# Editing a nanobody against a 2'-5' RNA ligase

Target, the 2'-5' RNA ligase from Acutalibacter: MEKFFCVLGIYDGATQHRLEEYQRAILDQGFAGRQTMGIPFHVTLGTFGLERREELLEKLRGLCMEPVEVFFNHMGMFEGQRVLFLAPDVSRELLDLKEHFSDEKGWTAHTTMLIDERDRVLRAGEILGERFRRFSGRITGAALYEFFPSKKLGERNLEWRGAEHDN

Starting nanobody, numbered sequentially along its chain: QVQLAESGGGLVQPGGSLRLSCSASGGFFFFQAYGWYRQAPGKQRELVASILNTSSGDTNYADSVKGRFTISRDNVEKRVYLEMNNLKPEDTAVYYCNAVLEDVKYWGQGTQVTVSS

Predicted structure:
């Protein structure tokens, strides 16, 4: 596998700042990790092969949704304990956003804090867990990215509908 | 540290079939993508096949193996497979399993496949 696409839900600035504060708390203890840098904090809405480029760009252009309020209610790790994340609750609105792009079954909404070897992730999890407090955030955009290296191919803002819009 | 292990290589006659298998140490199986690469003596390592860890399981194949090789994954057994049919002498190589988690790539030690009369 050389490259693939992801569609990412992108958080607003205030949410980005809050997530950055949590990631910094483990960074300050020496846990820099191996996760992708140089892109905003996000929730992955779907992962796709390269042949789906035009389909995904079309879906992105057709996206018509208001910003999605989220609540970061827990932290977690995937099987093998190589990925530490904070998890927004999956509301109907978040699920609608994801399902606009993907029919993936077993989807776990998450925002990665650290990817590293098991021992480091477990220790970082202890540190983060002592500090973590549940908080509200907001998704204000969706972006199509190619990996690796990371390259943004398109984006769409989620916008409040005007008073004149009667749907 | 996560380590990948390949199995299923060996000696086979032209036209024959082999099935390669790959697993990760500690039962870790939450990679974003998996692949098989091969390297023949004196040549650069090349992608043979890849598969995404998604419901759709989007795949990609090198032109030289399309229609003959099939990559698959099994989330219950936590393995990635490469089924190789109608093998040719030019398929002789060391085959490596690869897995990707973000920009971190993991490699197996390789398994030899030899296609010879």
């Amino acid at each position: 596998m050389e490259k693939f696409f992801c569609v990412l839900g992108i958080y607003d600035g205030a949410t980005q700042h809050r997530l950055e504060e949590y990631q910094r708390a483990i960074l300050d203890q020496g846990f820099a990790g191996r996760q992708t840098m140089g892109i905003p904090f996000h929730v992955t809405l779907g992962t796709f092969g390269l042949e789906r480029r035009e389909e995904l760009l079309e879906k992105l252009r057709g996206l018509c949704m208001e910003p999605v309020e989220v609540f970061f209610n827990h932290m977690g790790m995937f099987e093998g304990q190589r990925v530490l994340f904070l998890a927004p609750d999956v509301s109907r609105e978040l699920l609608d956003l994801k399902e606009h792009f993907s029919d993936e079954k077993g989807w776990t909404a998450h925002t990665t804090m650290l990817i590293d070897e098991r021992d480091r992730v477990l220790r970082a999890g202890e540190i983060l867990g002592e500090r973590f407090r549940r908080f509200s955030g907001r998704i204000t955009g969706a972006a199509l990215y190619e990996f690796f290296p990371s390259k943004k191919l398109g984006e769409r803002n989620l916008e409040w509908r005007g008073a004149e819009h009667d749907n | 540290q996560v380590q990948l292990a390949e199995s299923g290589g060996g000696l086979v006659q032209p036209g024959g079939s082999l099935r390669l298998s790959c697993s990760a140490s500690g039962g870790f199986f939450f990679f974003q993508a998996y692949g098989w690469y091969r390297q023949a003596p004196g040549k650069q390592r090349e992608l043979v096949a890849s598969i995404l860890n998604t419901s759709s399981g989007d795949t990609n194949y090198a032109d030289s193996v399309k229609g003959r090789f099939t990559i698959s994954r099994d989330n219950v057994e936590k393995r990635v497979y490469l089924e190789m049919n109608n093998l040719k002498p030019e398929d002789t190589a060391v085959y490596y399993c690869n897995a990707v988690l973000e920009d971190v790539k993991y490699w197996g030690q390789g398994t030899q496949v030899t296609v010879s009369s």

Every structure and outcome here is a computed prediction, not an experimental measurement.

## D103F and V104A

What do D103F and V104A do in CDR3?

Prediction: They are expected to reduce affinity greatly. Binder Asp103 originally rests against target Phe148, and Val104 against target Arg34. Although pairing two aromatic rings seems attractive, the variant cannot be placed reliably, so the starting design remains the current lead.

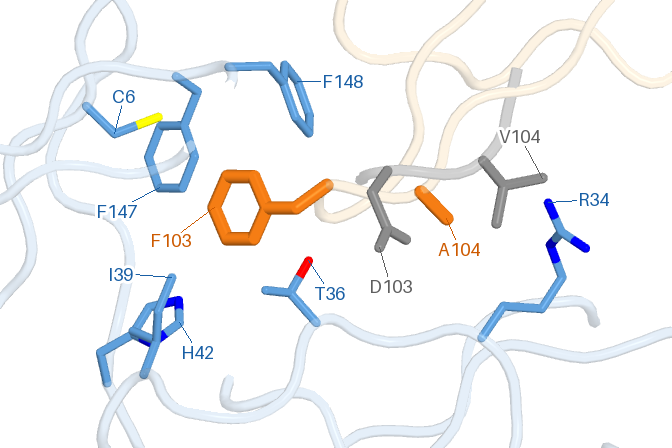
D103F and V104A near target Arg34 and Phe148, with old side chains gray, new ones orange and target residues blue. Here and below, any dashes link polar atoms that lie close in one sampled model; only those that persist from model to model count as bonds in the text.

## F28G and Q32P

How does CDR1 respond to F28G and Q32P?

Prediction: The calculation disfavors them. Binder Phe28 has no lasting contact, while Gln32 meets target Phe4. The variant's position is uncertain, perhaps because glycine loosens the loop while proline restricts its backbone.

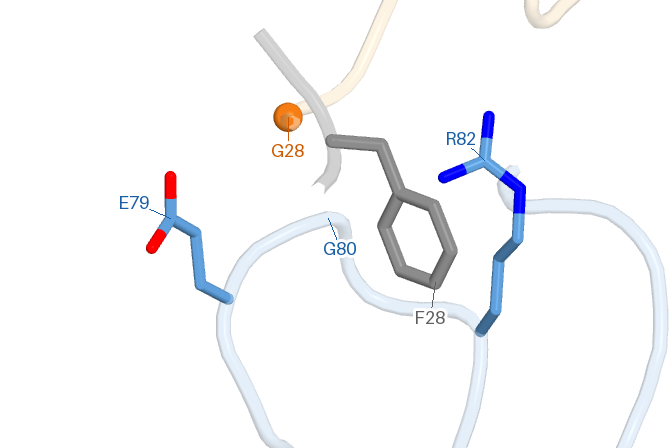
F28G near target Glu79, Gly80 and Arg82.

## L52H and V104E

What if L52H and V104E make two hydrophobic positions polar?

Prediction: The variant comes out far behind. Binder Leu52 lies against target Phe4, Thr47 and Phe48, a largely nonpolar patch that may suit histidine poorly. Glutamate could in principle pair with target Arg34, but no convincing complex emerges.

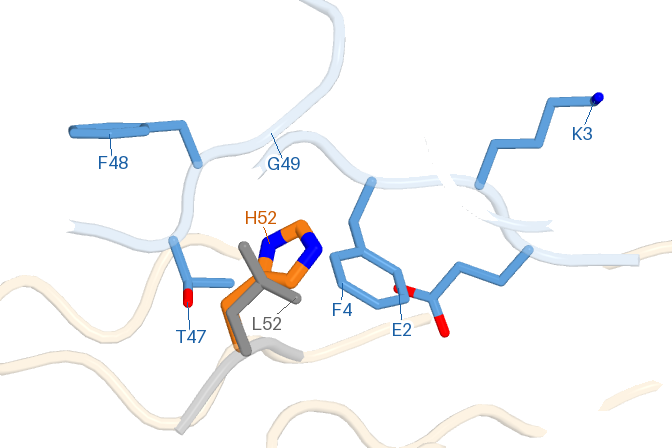
L52H near target Phe4, Thr47 and Phe48.

## Y34M and S55G

What follows when Y34M and S55G remove hydroxyl groups?

Prediction: Affinity is expected to fall. Binder Tyr34 only grazes target Met1, but Ser55 hydrogen-bonds to target Glu104 and the Lys105 backbone. Losing the serine hydroxyl may help explain why the variant has no clear placement.

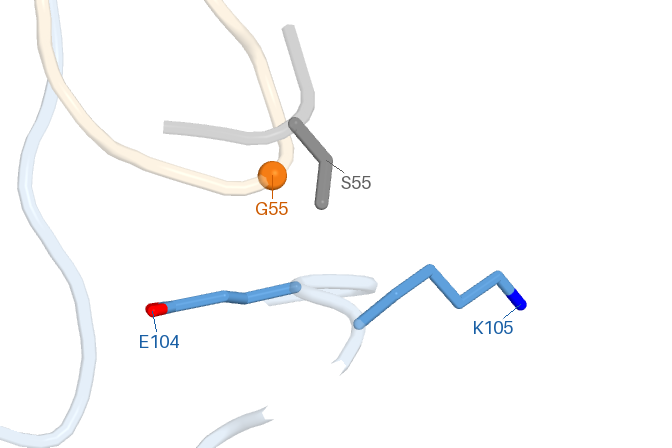
S55G near target Glu104 and Lys105.

## G27R and Y106R

Do the positive charges of G27R and Y106R suit this target?

Prediction: They are strongly disfavored. Binder Gly27 skims target Glu79, and Tyr106 skims target Arg34 and Glu117. Despite those acidic neighbors, no dependable complex forms, and such light contacts leave the large loss unexplained.

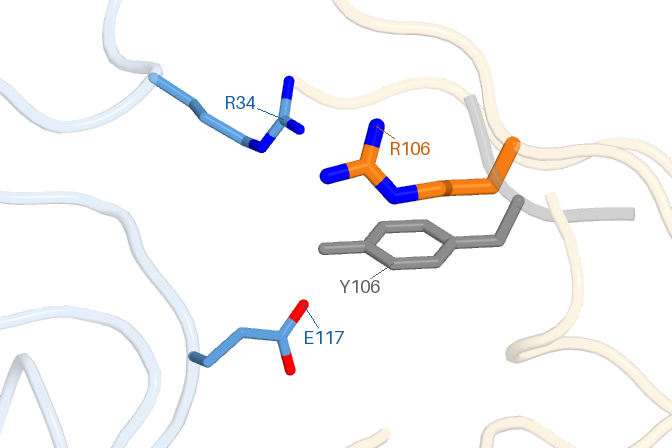
Y106R near target Arg34 and Glu117.

## F30G and D58T

How does F30G fare alongside D58T?

Prediction: The pair comes out behind. Binder Gly30 loses the ring's contact with target Phe78. Binder Thr58 still touches target Gly49, but gives up aspartate's hydrogen bond there and its salt bridge to target Arg52. Removing a like charge near target Glu51 apparently does not compensate.

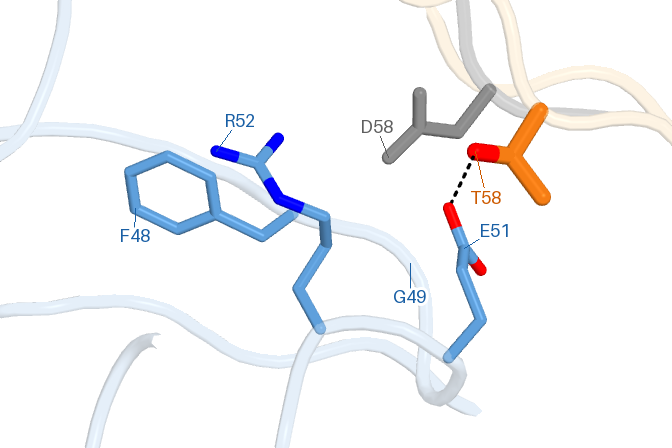
D58T near target Gly49, Glu51 and Arg52.

## G35S and D58L

What about G35S with D58L?

Prediction: A large drop in affinity is expected. Binder Gly35 has no regular target partner, while Leu58 cannot reproduce aspartate's polar bonds to target Gly49 and Arg52. That may contribute, though the variant's own contacts are unresolved.

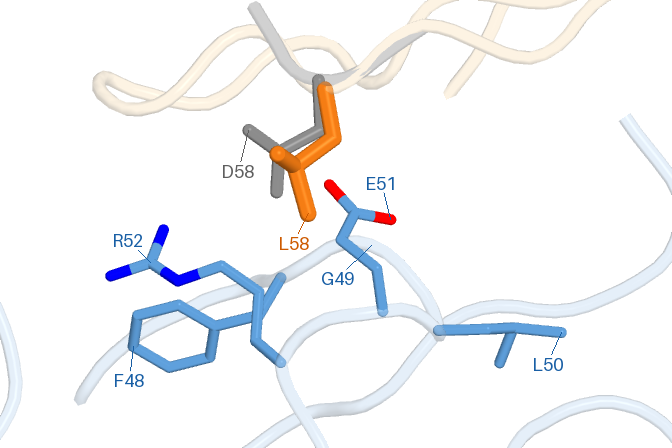
D58L overlaid on the earlier pose, near target Gly49, Glu51 and Arg52.

## T54H and D103E

What happens when T54H and D103E enlarge two side chains?

Prediction: The calculation strongly disfavors this variant. Binder Thr54 sits against target Thr47, and Asp103 against target Phe148. The larger replacements may crowd these sites, but there is no trustworthy arrangement to inspect.

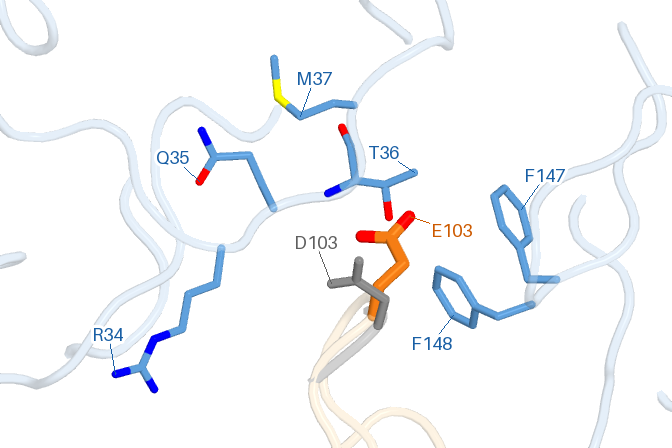
D103E overlaid on the earlier pose, near target Thr36 and Phe148.

## G26E and F29A

How do G26E and F29A fare in CDR1?

Prediction: They are expected to enhance affinity, and the variant becomes the current lead. Where Gly26 has no stable partner, binder Glu26 forms a salt bridge with target Arg82. Binder Ala29 gives up only a glancing contact with target Glu79. The charge pair is a plausible cause, although neither edit is tested alone.

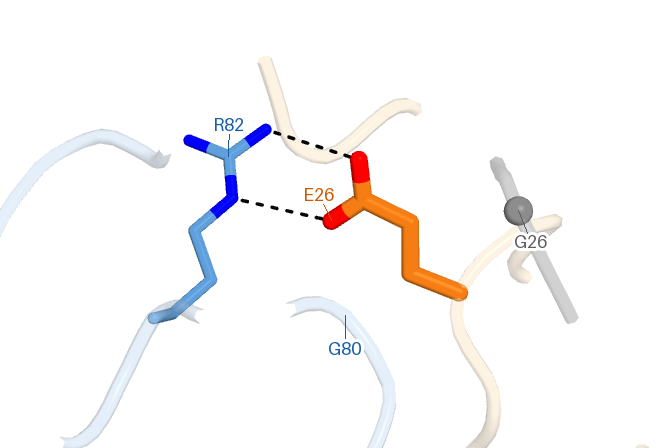
G26E near target Gly80 and Arg82, with the old binder overlaid on the new pose.

## S50L and D58Y

What do S50L and D58Y do in CDR2?

Prediction: The variant falls far behind the current lead. Binder Leu50 reaches target Glu2, and Tyr58 leans on target Gly49 and Glu51, losing aspartate's hydrogen bond to the Gly49 backbone. Binder Gln32 and Thr54 also leave target Phe4 and Thr47, suggesting that the added bulk shifts the interface.

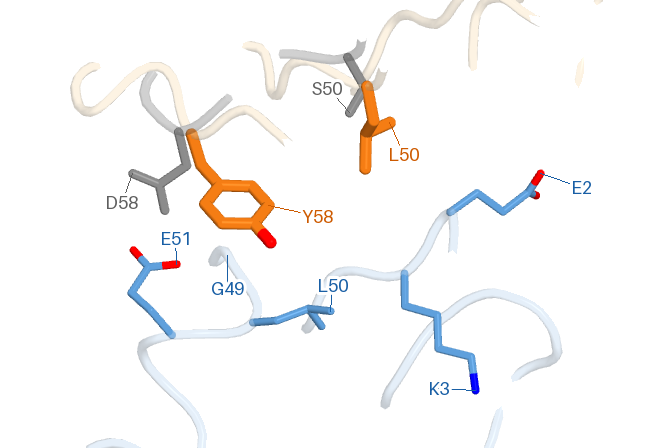
S50L and D58Y near target Glu2, Gly49 and Glu51.

## S55Y and E102S

What if S55Y enlarges one side chain while E102S shortens another?

Prediction: Together they are expected to reduce affinity. Binder Tyr55 keeps its backbone hydrogen bond to target Glu104 but loses the side-chain one. Binder Ser102 still bonds to target Thr36, yet seems too short to reach target His42 and Phe147 as glutamate does.

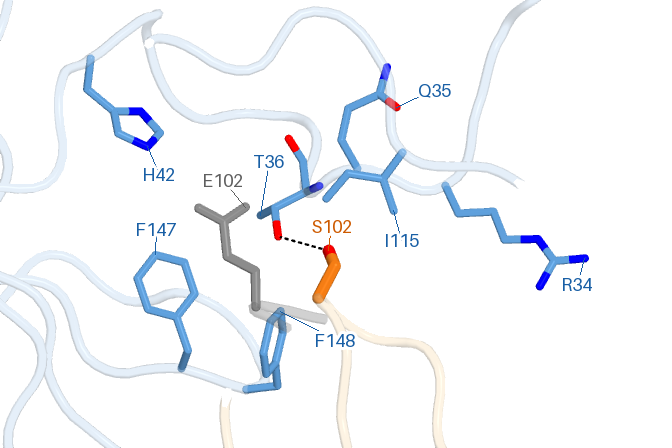
E102S near target Thr36, His42 and Phe147.

## E26W and L52F

How does the target receive the aromatic rings of E26W and L52F?

Prediction: They are heavily disfavored. Binder Trp26 lies against target Gly80 and Arg82 without the salt bridge. Binder Phe52 adds contact with target Thr47 and Gly49, while binder Ser55 loses its hydrogen bonds to target Glu104. Broader packing seems a poor trade for these polar links.

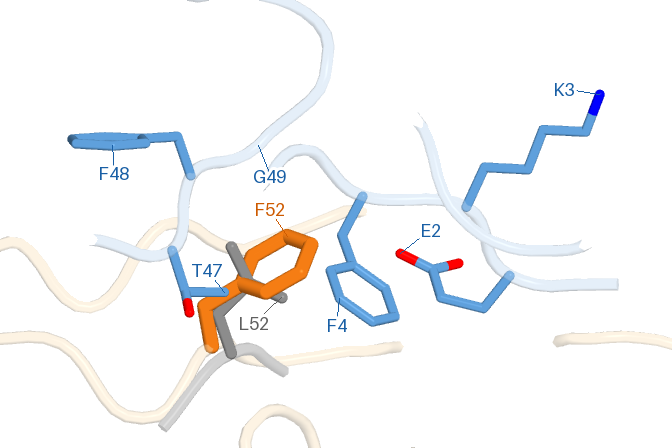
L52F near target Phe4, Thr47, Phe48 and Gly49.

## G27S and L101P

What comes of combining G27S and L101P?

Prediction: Expected affinity drops sharply. Binder Gly27 brushes target Glu79, and Leu101 makes hydrophobic contact with target Ile115. The variant finds no settled position, possibly because proline distorts CDR3 or serine restricts CDR1.

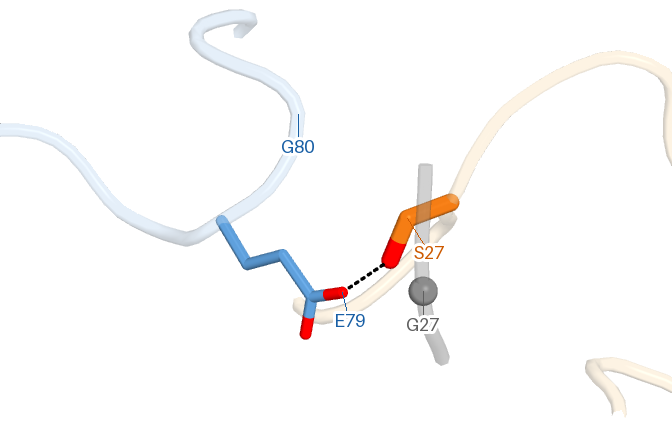
G27S near target Glu79 and Gly80.

## S50N and L52N

Does CDR2 accommodate the asparagines of S50N and L52N?

Prediction: This variant comes out far behind. Binder Ser50 has no consistent contact in the current lead, but Leu52 nestles against target Phe4 and Phe48. A polar amide probably suits those rings poorly, and the binding geometry becomes uncertain.

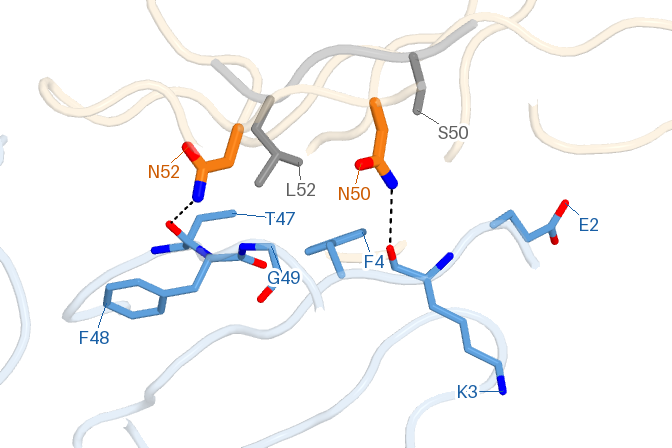
S50N and L52N near target Glu2, Phe4 and Phe48.

## G27Y and L52I

Where do G27Y and L52I leave the design?

Prediction: It comes out behind. Binder Tyr27 gains a hydrogen bond to target Arg82, and Ile52 keeps leucine's partners while adding target Thr47 and Gly49. However, binder Gln32, Thr54 and Glu102 lose links to target Phe4, Thr47 and Thr36 respectively, which may outweigh the gains.

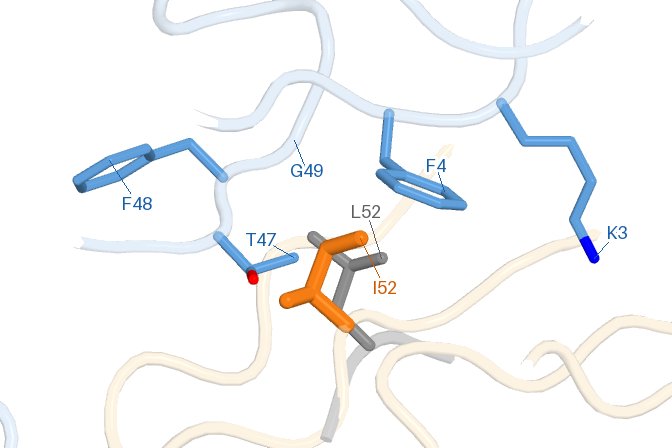
L52I near target Phe4, Thr47 and Phe48.

## S50H and D103E

What is the effect of S50H with D103E?

Prediction: The calculation disfavors the pair. Binder His50 gains contact with target Glu2. Binder Glu103 touches target Phe148 but lacks aspartate's backbone hydrogen bond to target Thr36, suggesting that length matters even when charge is conserved.

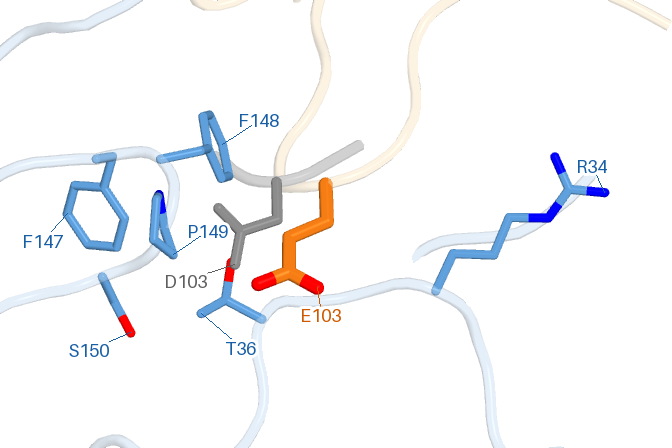
D103E near target Thr36, Phe148 and Ser150.

## D103W and K105H

How does CDR3 take D103W and K105H?

Prediction: They are expected to reduce affinity greatly. Binder His105 keeps lysine's contact with target Phe148, and Trp103 spreads across target Phe4, Cys6, Thr36, Phe147 and Phe148. Yet binder positions 102 and 103 both lose hydrogen bonds to target Thr36, which extra surface apparently cannot replace.

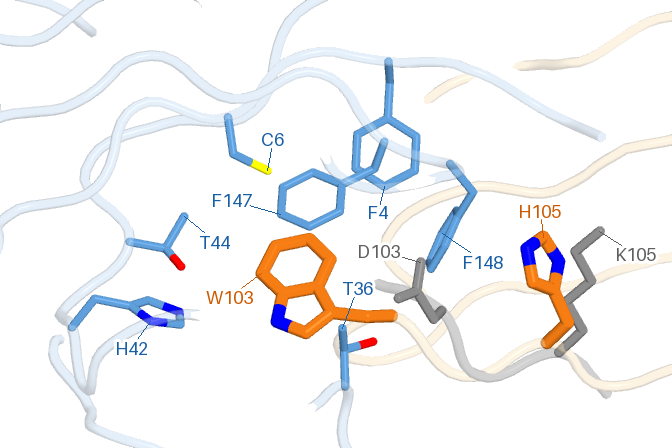
D103W and K105H near target Phe4, Thr36, Phe147 and Phe148.

## L101D and Y106T

What happens when L101D adds a charge and Y106T removes a ring?

Prediction: The calculation favors this variant, which becomes the current lead. Binder Asp101 trades leucine's packing against target Ile115 for faint contact with it and target Thr36, while Thr106 sheds tyrosine's marginal contacts. These local changes do not explain the gain.

A small repositioning might. Binder Gly27 gains a backbone-to-backbone hydrogen bond with target Glu79, binder Asp103 settles against target Thr36, and binder Gln3 replaces Val2 against target Arg82, though binder Val104 leaves target Arg34.

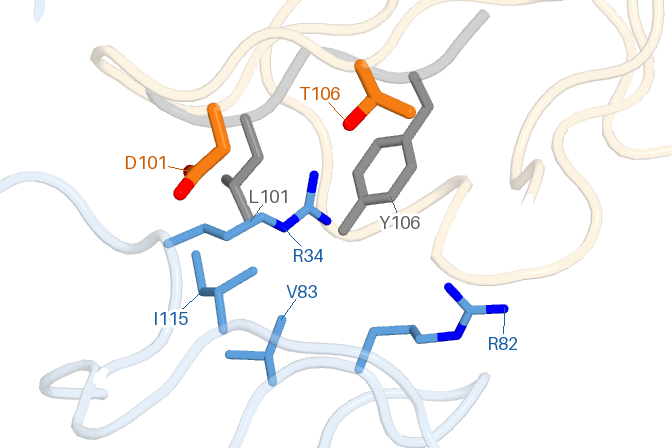
L101D and Y106T near target Arg34, Arg82 and Ile115.

## The resulting design: G26E, F29A, L101D and Y106T

The best design carries these four edits and comes out far ahead of the start in the prediction, with moderate confidence in its modelled interface.

Final sequence: QVQLAESGGGLVQPGGSLRLSCSASEGFAFFQAYGWYRQAPGKQRELVASILNTSSGDTNYADSVKGRFTISRDNVEKRVYLEMNNLKPEDTAVYYCNAVDEDVKTWGQGTQVTVSS

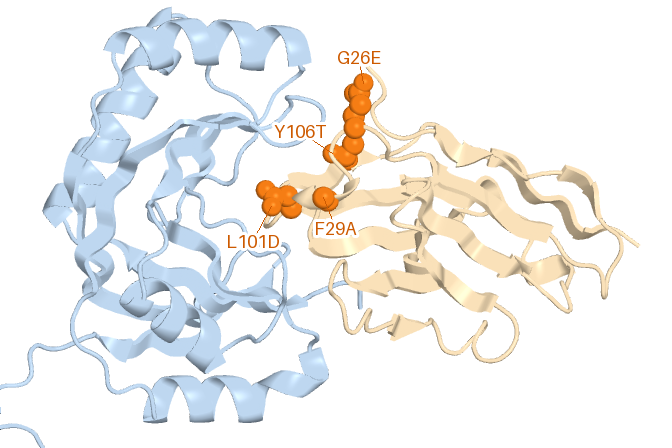
The final complex, with the target pale blue, the binder pale orange and side chains that differ from the start as orange spheres.

## What this target wants from a binder

Because every variant pairs two edits, preferences at single positions are inferences.

The predictions favor hydrophobic side chains on the target's aromatic patches: binder Leu52 against target Phe4 and Phe48, and binder Phe30 against target Phe78, Val83 and Ile115.

They also favor polar groups with suitable reach. Binder Glu26 pairs with target Arg82, and binder Lys78 with target Glu79. Hydrogen bonds run from the binder's small Ser55 to target Glu104, from its long Glu102 to target Thr36 and His42, and from its shorter Asp103 to target Thr36 and Ser150.

The predictions disfavor variants that replace binder Gly27, Leu52, Ser55 or Asp58, or enlarge Ser50 or Asp103, while they accept smaller residues at 29 and 106 and aspartate at 101. Above all, they disfavor added bulk that comes at the cost of existing hydrogen bonds and salt bridges.